The target was an acyl carrier protein from a Clostridiaceae bacterium.

Target sequence (residues cited without a prefix): MTDLSSDLQRGEPDSTGDPRERIGLDDPVMRRKERIYDTLIDLVTEMDDLSPTDIKPETEIVHDLGLDSLQVYELVIDLESRFEIRISDDELERVNTVQDVVDLIYGMTSE

Starting antibody Fv (heavy chain H: and light chain L:, each numbered sequentially): VH: QVQLKESGPGILQPSQTLSLTCSFSGFSSSKKRLSASWIRQPSGKGLEWLAHISGKDYKFYNPSLKSRLKISKDTSNNQVFLKITSVDTADTATYYCVQFSNDYWGQGTSVTVSS VL: DIVLTQSPGSLAVSLGQRATISCRASESVVSTLLSSLHWYQQKPGQPPKLLIYRISNRASGIPDRFSGSGSRTDFTLTINPVEADDVATYYCQQSFKLPITFGAGTKLEIK

Predicted starting complex, target first:
Amino acid sequence: MTDLSSDLQRGEPDSTGDPRERIGLDDPVMRRKERIYDTLIDLVTEMDDLSPTDIKPETEIVHDLGLDSLQVYELVIDLESRFEIRISDDELERVNTVQDVVDLIYGMTSE
Amino acid sequence: QVQLKESGPGILQPSQTLSLTCSFSGFSSSKKRLSASWIRQPSGKGLEWLAHISGKDYKFYNPSLKSRLKISKDTSNNQVFLKITSVDTADTATYYCVQFSNDYWGQGTSVTVSS
Amino acid sequence: DIVLTQSPGSLAVSLGQRATISCRASESVVSTLLSSLHWYQQKPGQPPKLLIYRISNRASGIPDRFSGSGSRTDFTLTINPVEADDVATYYCQQSFKLPITFGAGTKLEIK
């Protein structure tokens, strides 16, 4: 009897808005990844005049967006500056999709 | 259709500064960010990448020439510029401006540094 | 700098035959985020023209008798069958790491 909802229910009468139903919406990992995702989309769409709705987590940065190497270097510089990180060549070799970049940045930041 | 055209001095003397202009025509205002590279080719020889300026004004230089190169742009006039200081005869070449992302090349401008 | 070594420096091929041009990189030029190896055709008095991008993809308007293949450091441009219009110098170019570099070129002639 250690789940969050049973502790929250002690003595309270209102059953609307069960906190357990919102656990996924309040997930701090997912919220931080969503903020990283939104930032990445803004940077990418600035480069190519793309619509944000045309980009998905599974979108491949080079193949689907058609970025050349100079555009990729520009994006990397923007990401390093915005998130105050350094992205190595080895790390770049391991990313392919928008989601891969989000996961990389998430692992390199603590916010 | 976007077209690139280089212009330059044709002939210089050693120690002078080479100033090159790349002019874009047909460039759509909905494509707001002007970017280009400069490449040179000595007669009968291969191609050498010199510099790039991105849409966000990031500048990239060939390290072998970096101390002599300055790239810039004037977005309002759709122009990209390259300066090469302290030229000598090894700088004699045809100079191209290029947008690699679309494979747009200018026709090239010939530059001779007379000895 | 990544050095691209082309071979042969020149070749003469009969019309209708196969031409094979090699490009070897001094280090790997393949990753998921950085464009790798490209092929250009240049005729006298003209700027280079893109033939093949990212190893094996034909540029717009390039006939299928031009093909590219290879991996990490060893790359091949194949022209089959060779036609009279193919008389030109061919360059490989890498954009994996700055500075962007080109091979020394291969002159193709009809014998």

All structures and binding effects described here were computed, and none was measured.

## Variant 1

Together, H:K31R, H:G55V, L:S95Q and L:L98M were predicted to diminish binding. In the starting design, which remained the template, L:Ser95 hydrogen-bonded to Ser69 and L:Leu98 lay against Tyr73, while H:Lys31 and H:Gly55 only grazed the target. The variant could not be placed reliably, leaving the cause unclear.

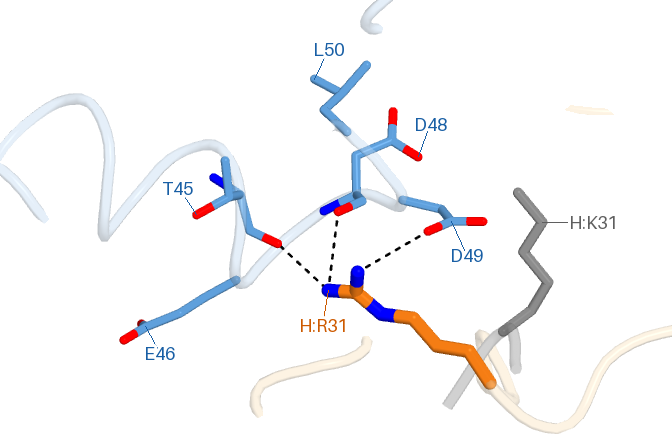
H:K31R near Glu46, Asp48 and Asp49, with the old side chain gray, the new one orange and target residues blue. These views use one predicted model apiece and draw its polar contacts as dashes; the text counts only contacts that most of the models share.

## Variant 2

H:K32N left computed binding about unchanged and was not kept. Both side chains merely brushed Asp49, suggesting that this CDR-H1 charge contributed little.

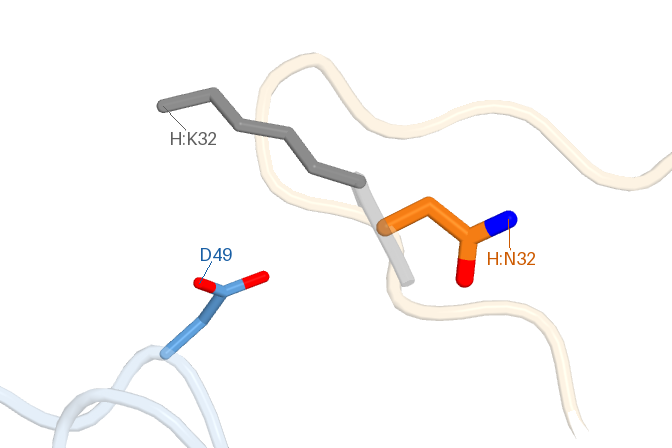
H:K32N beside Asp49.

## Variant 3

The combination of H:S37Q, L:L33G and L:F96Y was predicted to be severely damaging. L:Leu33 had rested on a hydrophobic patch of Ile61, Val72, Leu92 and Val95, which glycine has no side chain to cover. That loss was a plausible cause, but no dependable complex emerged, and the replacements near Leu70 and Tyr73 may also have mattered.

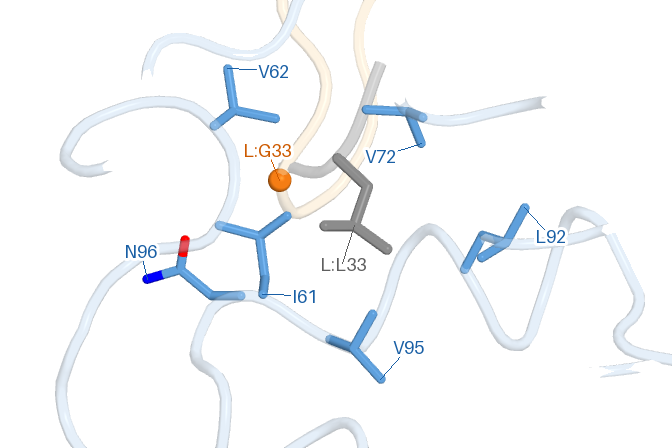
L:L33G overlaid on the template pose, among Ile61, Val72, Leu92 and Val95.

## Variant 4

Computed binding went up with L:F96V, which entered the template. This CDR-L3 residue hydrogen-bonded to Tyr73 through its backbone both before and after, so the aromatic ring appeared dispensable. Elsewhere, L:Arg54 gained a hydrogen bond to His63. The smaller side chain may have let the light chain settle more comfortably.

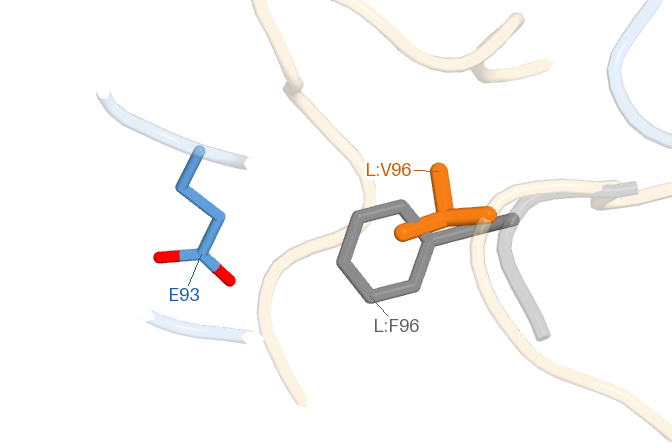
L:F96V near Glu93.

## Variant 5

H:K59E, L:T32N, L:S35K and L:S95G were jointly computed to be unfavorable. L:Lys35 lost the backbone hydrogen bond that serine had made to Ser69, and L:Gly95 retained only its backbone bond to that residue. Loosening around Ser69, along with loss of the L:Arg54 bond to His63, may have outweighed the new contact of L:Asn32 with Asn96. H:Glu59, like the lysine, made no lasting contact.

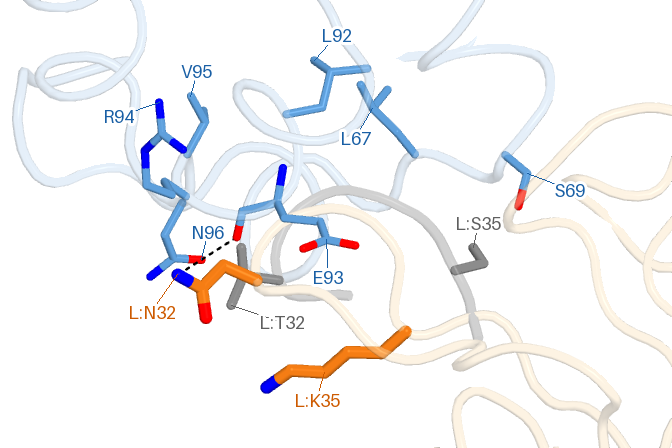
L:T32N and L:S35K with Ser69, Glu93, Val95 and Asn96.

## Variant 6

H:S30R, H:K56S, L:L33I and L:S95E were predicted to boost binding as a set, and all joined the template. H:Ser56 gave up lysine's salt bridges to Glu46 and Asp78, instead hydrogen-bonding to Glu74 and Asp78. L:Ile33 stayed on the hydrophobic patch, exchanging Val72 for Val62. L:Glu95 kept the backbone bond to Ser69 but brought a negative charge close to Asp68, and H:Arg30 had no stable partner. These mixed changes did not reveal the source of the gain.

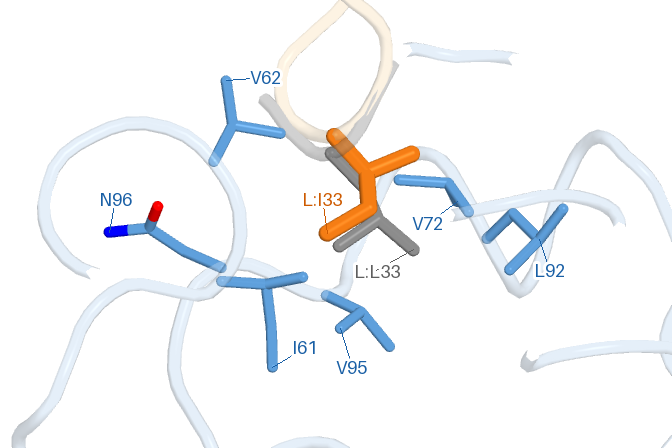
L:L33I among Ile61, Val62, Val72, Leu92 and Val95.

## Variant 7

Adding H:G55N, H:S101R and L:V30L was predicted to be advantageous, and this became the template. In CDR-H3, H:Ser101 had offered only a backbone bond to Asp68. Arginine preserved it, formed a salt bridge with Asp48, hydrogen-bonded to the backbone of Leu65 and Gly66, and lay along Gly66, Leu67 and Gln71. A long, cationic hydrogen-bond donor suits such an acidic region with accessible carbonyls.

Meanwhile, H:Asn55 bonded to the Glu46 backbone, whereas glycine had bonded to Glu74, and L:Leu30 scarcely reached Glu93. The arginine seemed the likeliest contributor, although it was not introduced alone.

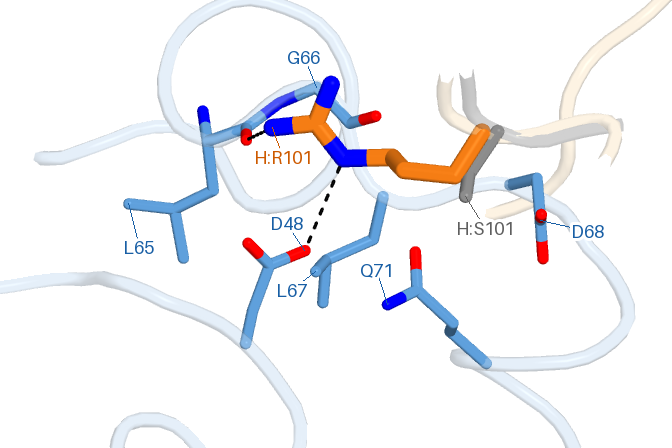
H:S101R with Asp48, Leu65, Gly66, Asp68 and Gln71.

## Variant 8

With L:R54G, L:V96F and L:K97L, computed binding went down sharply. Glycine removed the CDR-L2 contacts with Val62 and His63, and L:Ser31 lost its bond to Glu93. Restoring L:Phe96 undid an earlier favorable replacement and probably added to the cost. L:Leu97, like the lysine, hardly met Tyr73.

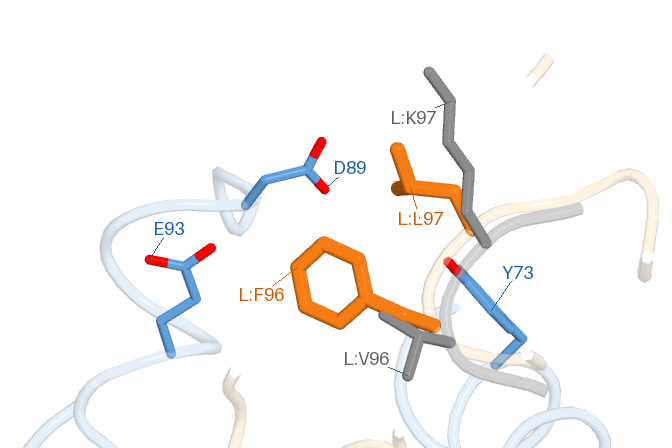
L:V96F and L:K97L with Tyr73, Asp89 and Glu93.

## Variant 9

L:L98V was predicted to be tolerated, with no clear change, and the template kept leucine. The shorter valine only skimmed Leu70 and Tyr73, so leucine's packing against Tyr73 was apparently of little importance.

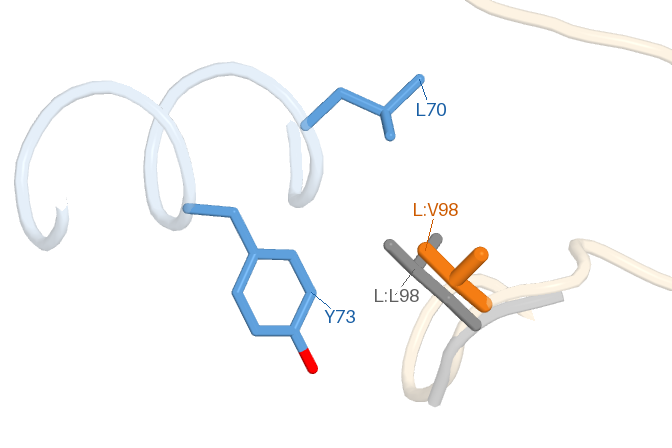
L:L98V beside Leu70 and Tyr73.

## Variant 10

H:S54N, L:S35D and L:L98A together were computed to be highly unfavorable. The original residues had contacted Glu74, Ser69 and Tyr73, respectively. An aspartate at L:35 might have been repelled by nearby Asp68, but the variant's placement was too uncertain to confirm this.

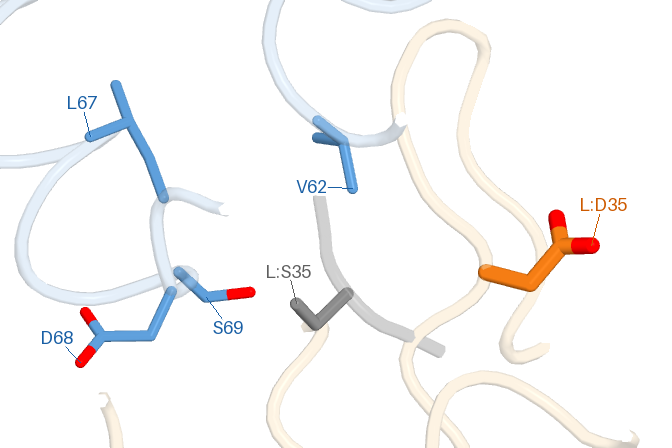
L:S35D superimposed on the template pose, near Asp68 and Ser69.

## Variant 11

On its own, H:R101Y was predicted to diminish binding. Tyrosine kept the backbone bond to Asp68 and the packing on Gln71, but lost the Asp48 salt bridge and the bonds to Leu65 and Gly66. This single replacement supported the inference that arginine's charge and hydrogen bonding mattered more than bulk.

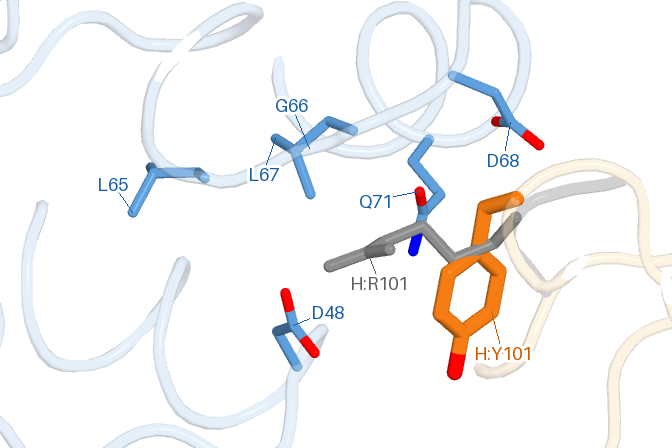
H:R101Y with Asp48, Leu65, Gly66, Asp68 and Gln71.

## Variant 12

Computed binding fell steeply with H:R33S, H:S56L, L:S31G and L:L98V. In the template, H:Arg33 had formed a salt bridge with Asp49 and bonded to the backbone of Thr45, Glu46 and Asp48. H:Ser56 and L:Ser31 had hydrogen-bonded to Glu74 and Glu93. No trustworthy structure resulted, but since L:L98V had been tolerated alone, removing these polar side chains was the likelier cause.

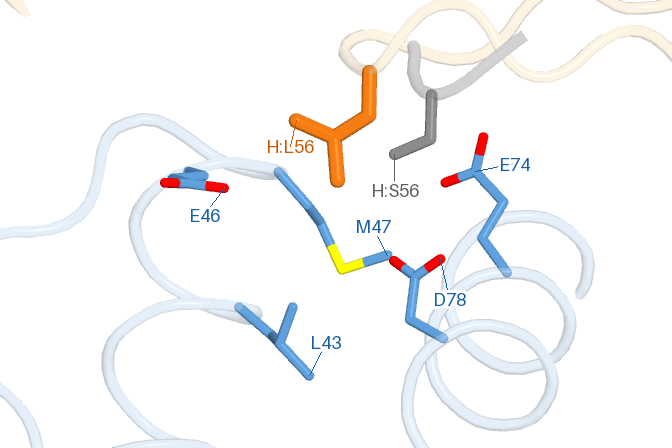
H:S56L among Glu46, Met47, Glu74 and Asp78.

## Variant 13

H:Y58R, L:E95D and L:V96P were predicted to be very damaging in combination. H:Arg58 formed a salt bridge with Asp78 and still touched Ile77, but lacked tyrosine's packing on Glu74 and Asp78, and H:Ser56 lost some of its hold on Glu74. L:Asp95 and L:Pro96 maintained bonds to Ser69 and Tyr73. A flat ring may have suited the target helix better than an added charge, though proline could also have strained CDR-L3.

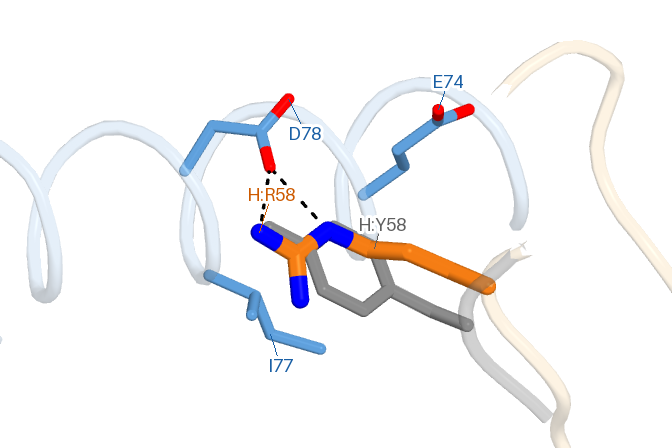
H:Y58R beside Glu74, Ile77 and Asp78.

## Variant 14

L:V96W alone was predicted to diminish binding greatly. The backbone bond to Tyr73 survived, but the L:Ser31 bond to Glu93 and the H:Arg101 contact with Leu67 disappeared. New contacts elsewhere, including L:Ile33 with Val72, did not compensate. As with phenylalanine, a bulky ring here seemed to disturb the surrounding fit.

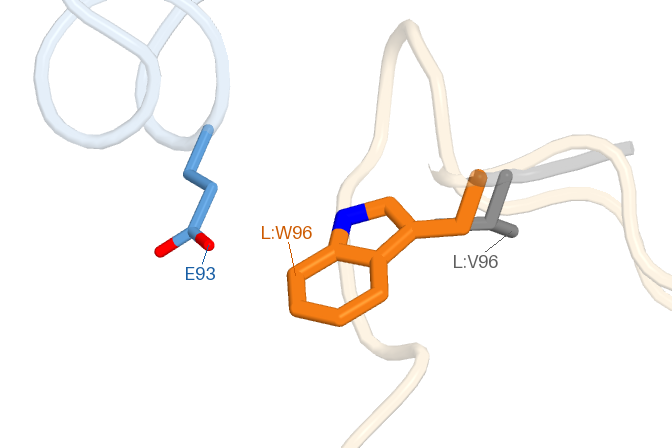
L:V96W near Glu93.

## Variant 15

When H:R101Y was combined with L:I33M and L:I100L, computed binding went down. Tyrosine now hydrogen-bonded to Asp48, yet again lacked the salt bridge and the bonds to Leu65 and Gly66. L:Met33 still covered the hydrophobic patch, also reaching Asn96, and L:Leu100 still lay against Leu70. Losing the arginine could have accounted for the decline.

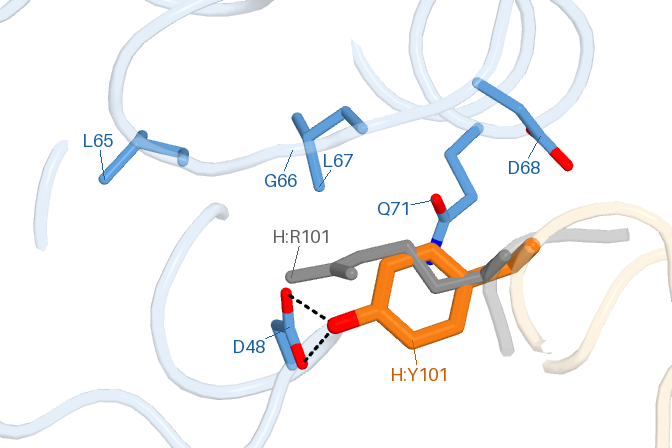
H:R101Y with Asp48, Gly66, Asp68 and Gln71.

## Variant 16

H:R33K, L:T32L and L:I33L were computed to be unfavorable together. Despite keeping the positive charge, H:Lys33 sustained none of arginine's contacts from Thr45 to Asp49, suggesting a need for the guanidinium group and its several hydrogen-bond donors. L:Leu32 touched Asn96 but lost threonine's bonds to Glu93 and Val95. L:Leu33 remained on the patch and regained Val72.

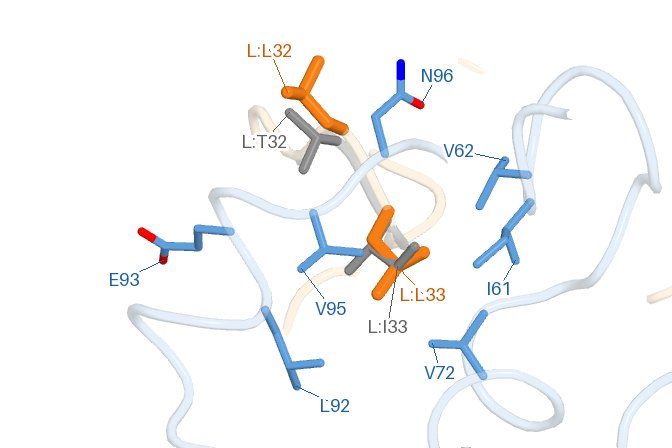
L:I33L and L:T32L with Ile61, Val72, Leu92, Glu93, Val95 and Asn96.

## Variant 17

H:Y58W, L:L34K and L:R54N were predicted to diminish binding. H:Trp58 retained the Asp78 hydrogen bond and Ile77 packing but no longer lay against Glu74. L:Lys34 touched Ser69, Val72 and Tyr73 as leucine had, although it put a charge beside largely nonpolar groups. The shorter L:Asn54 lost His63 and only grazed Val62. Any of these changes could have contributed.

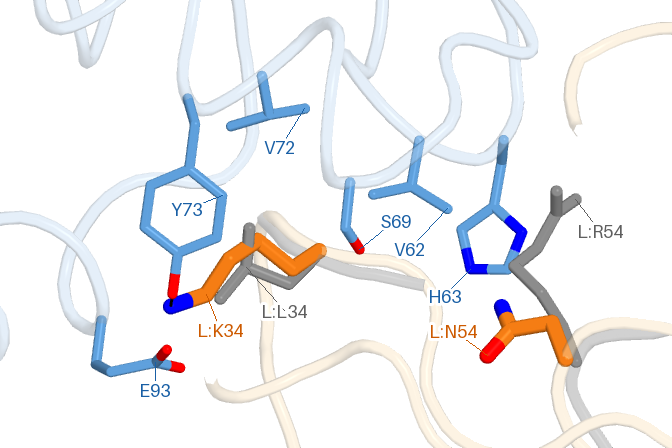
L:L34K and L:R54N with Val62, His63, Ser69, Val72 and Tyr73.

## The resulting design

Variant 7 was the best design overall, with a confidently modelled interface and far better predicted binding than the start. It carried H:S30R, H:G55N, H:K56S, H:S101R, L:V30L, L:L33I, L:S95E and L:F96V.

Final sequence: VH: QVQLKESGPGILQPSQTLSLTCSFSGFSSRKKRLSASWIRQPSGKGLEWLAHISNSDYKFYNPSLKSRLKISKDTSNNQVFLKITSVDTADTATYYCVQFRNDYWGQGTSVTVSS VL: DIVLTQSPGSLAVSLGQRATISCRASESVLSTILSSLHWYQQKPGQPPKLLIYRISNRASGIPDRFSGSGSRTDFTLTINPVEADDVATYYCQQEVKLPITFGAGTKLEIK

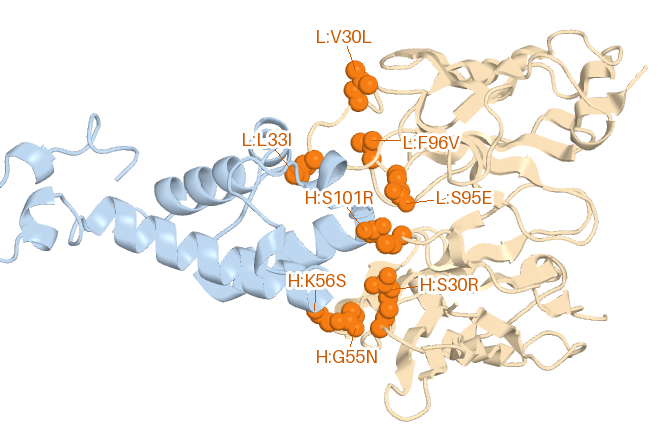
The final complex, with the target pale blue, the binder pale orange and side chains that differ from the start as orange spheres.

On this acidic target, the predictions favored arginines that paired with a carboxylate while also bonding to backbone: H:Arg101 at Asp48, Leu65 and Gly66, and, on less direct evidence, H:Arg33 from Thr45 to Asp49. They also favored a compact valine at L:96, whose backbone held Tyr73.

The remaining preferences were inferred from combined replacements. They pointed to an aliphatic side chain at L:33 for Ile61, Leu92 and Val95, tyrosine at H:58 along Glu74, Ile77 and Asp78, and arginine at L:54 for Val62 and His63. Small hydroxyl-bearing residues suited H:56 at Glu74, L:31 and L:32 at Glu93, and L:35 at Ser69. H:32 and L:98 each tolerated a smaller residue.

The clearest choices to avoid were large aromatics at L:96 and tyrosine at H:101. Predicted binding also fell in variants with glycine at L:33, a charge at L:35, or a shorter side chain at H:33 or L:54.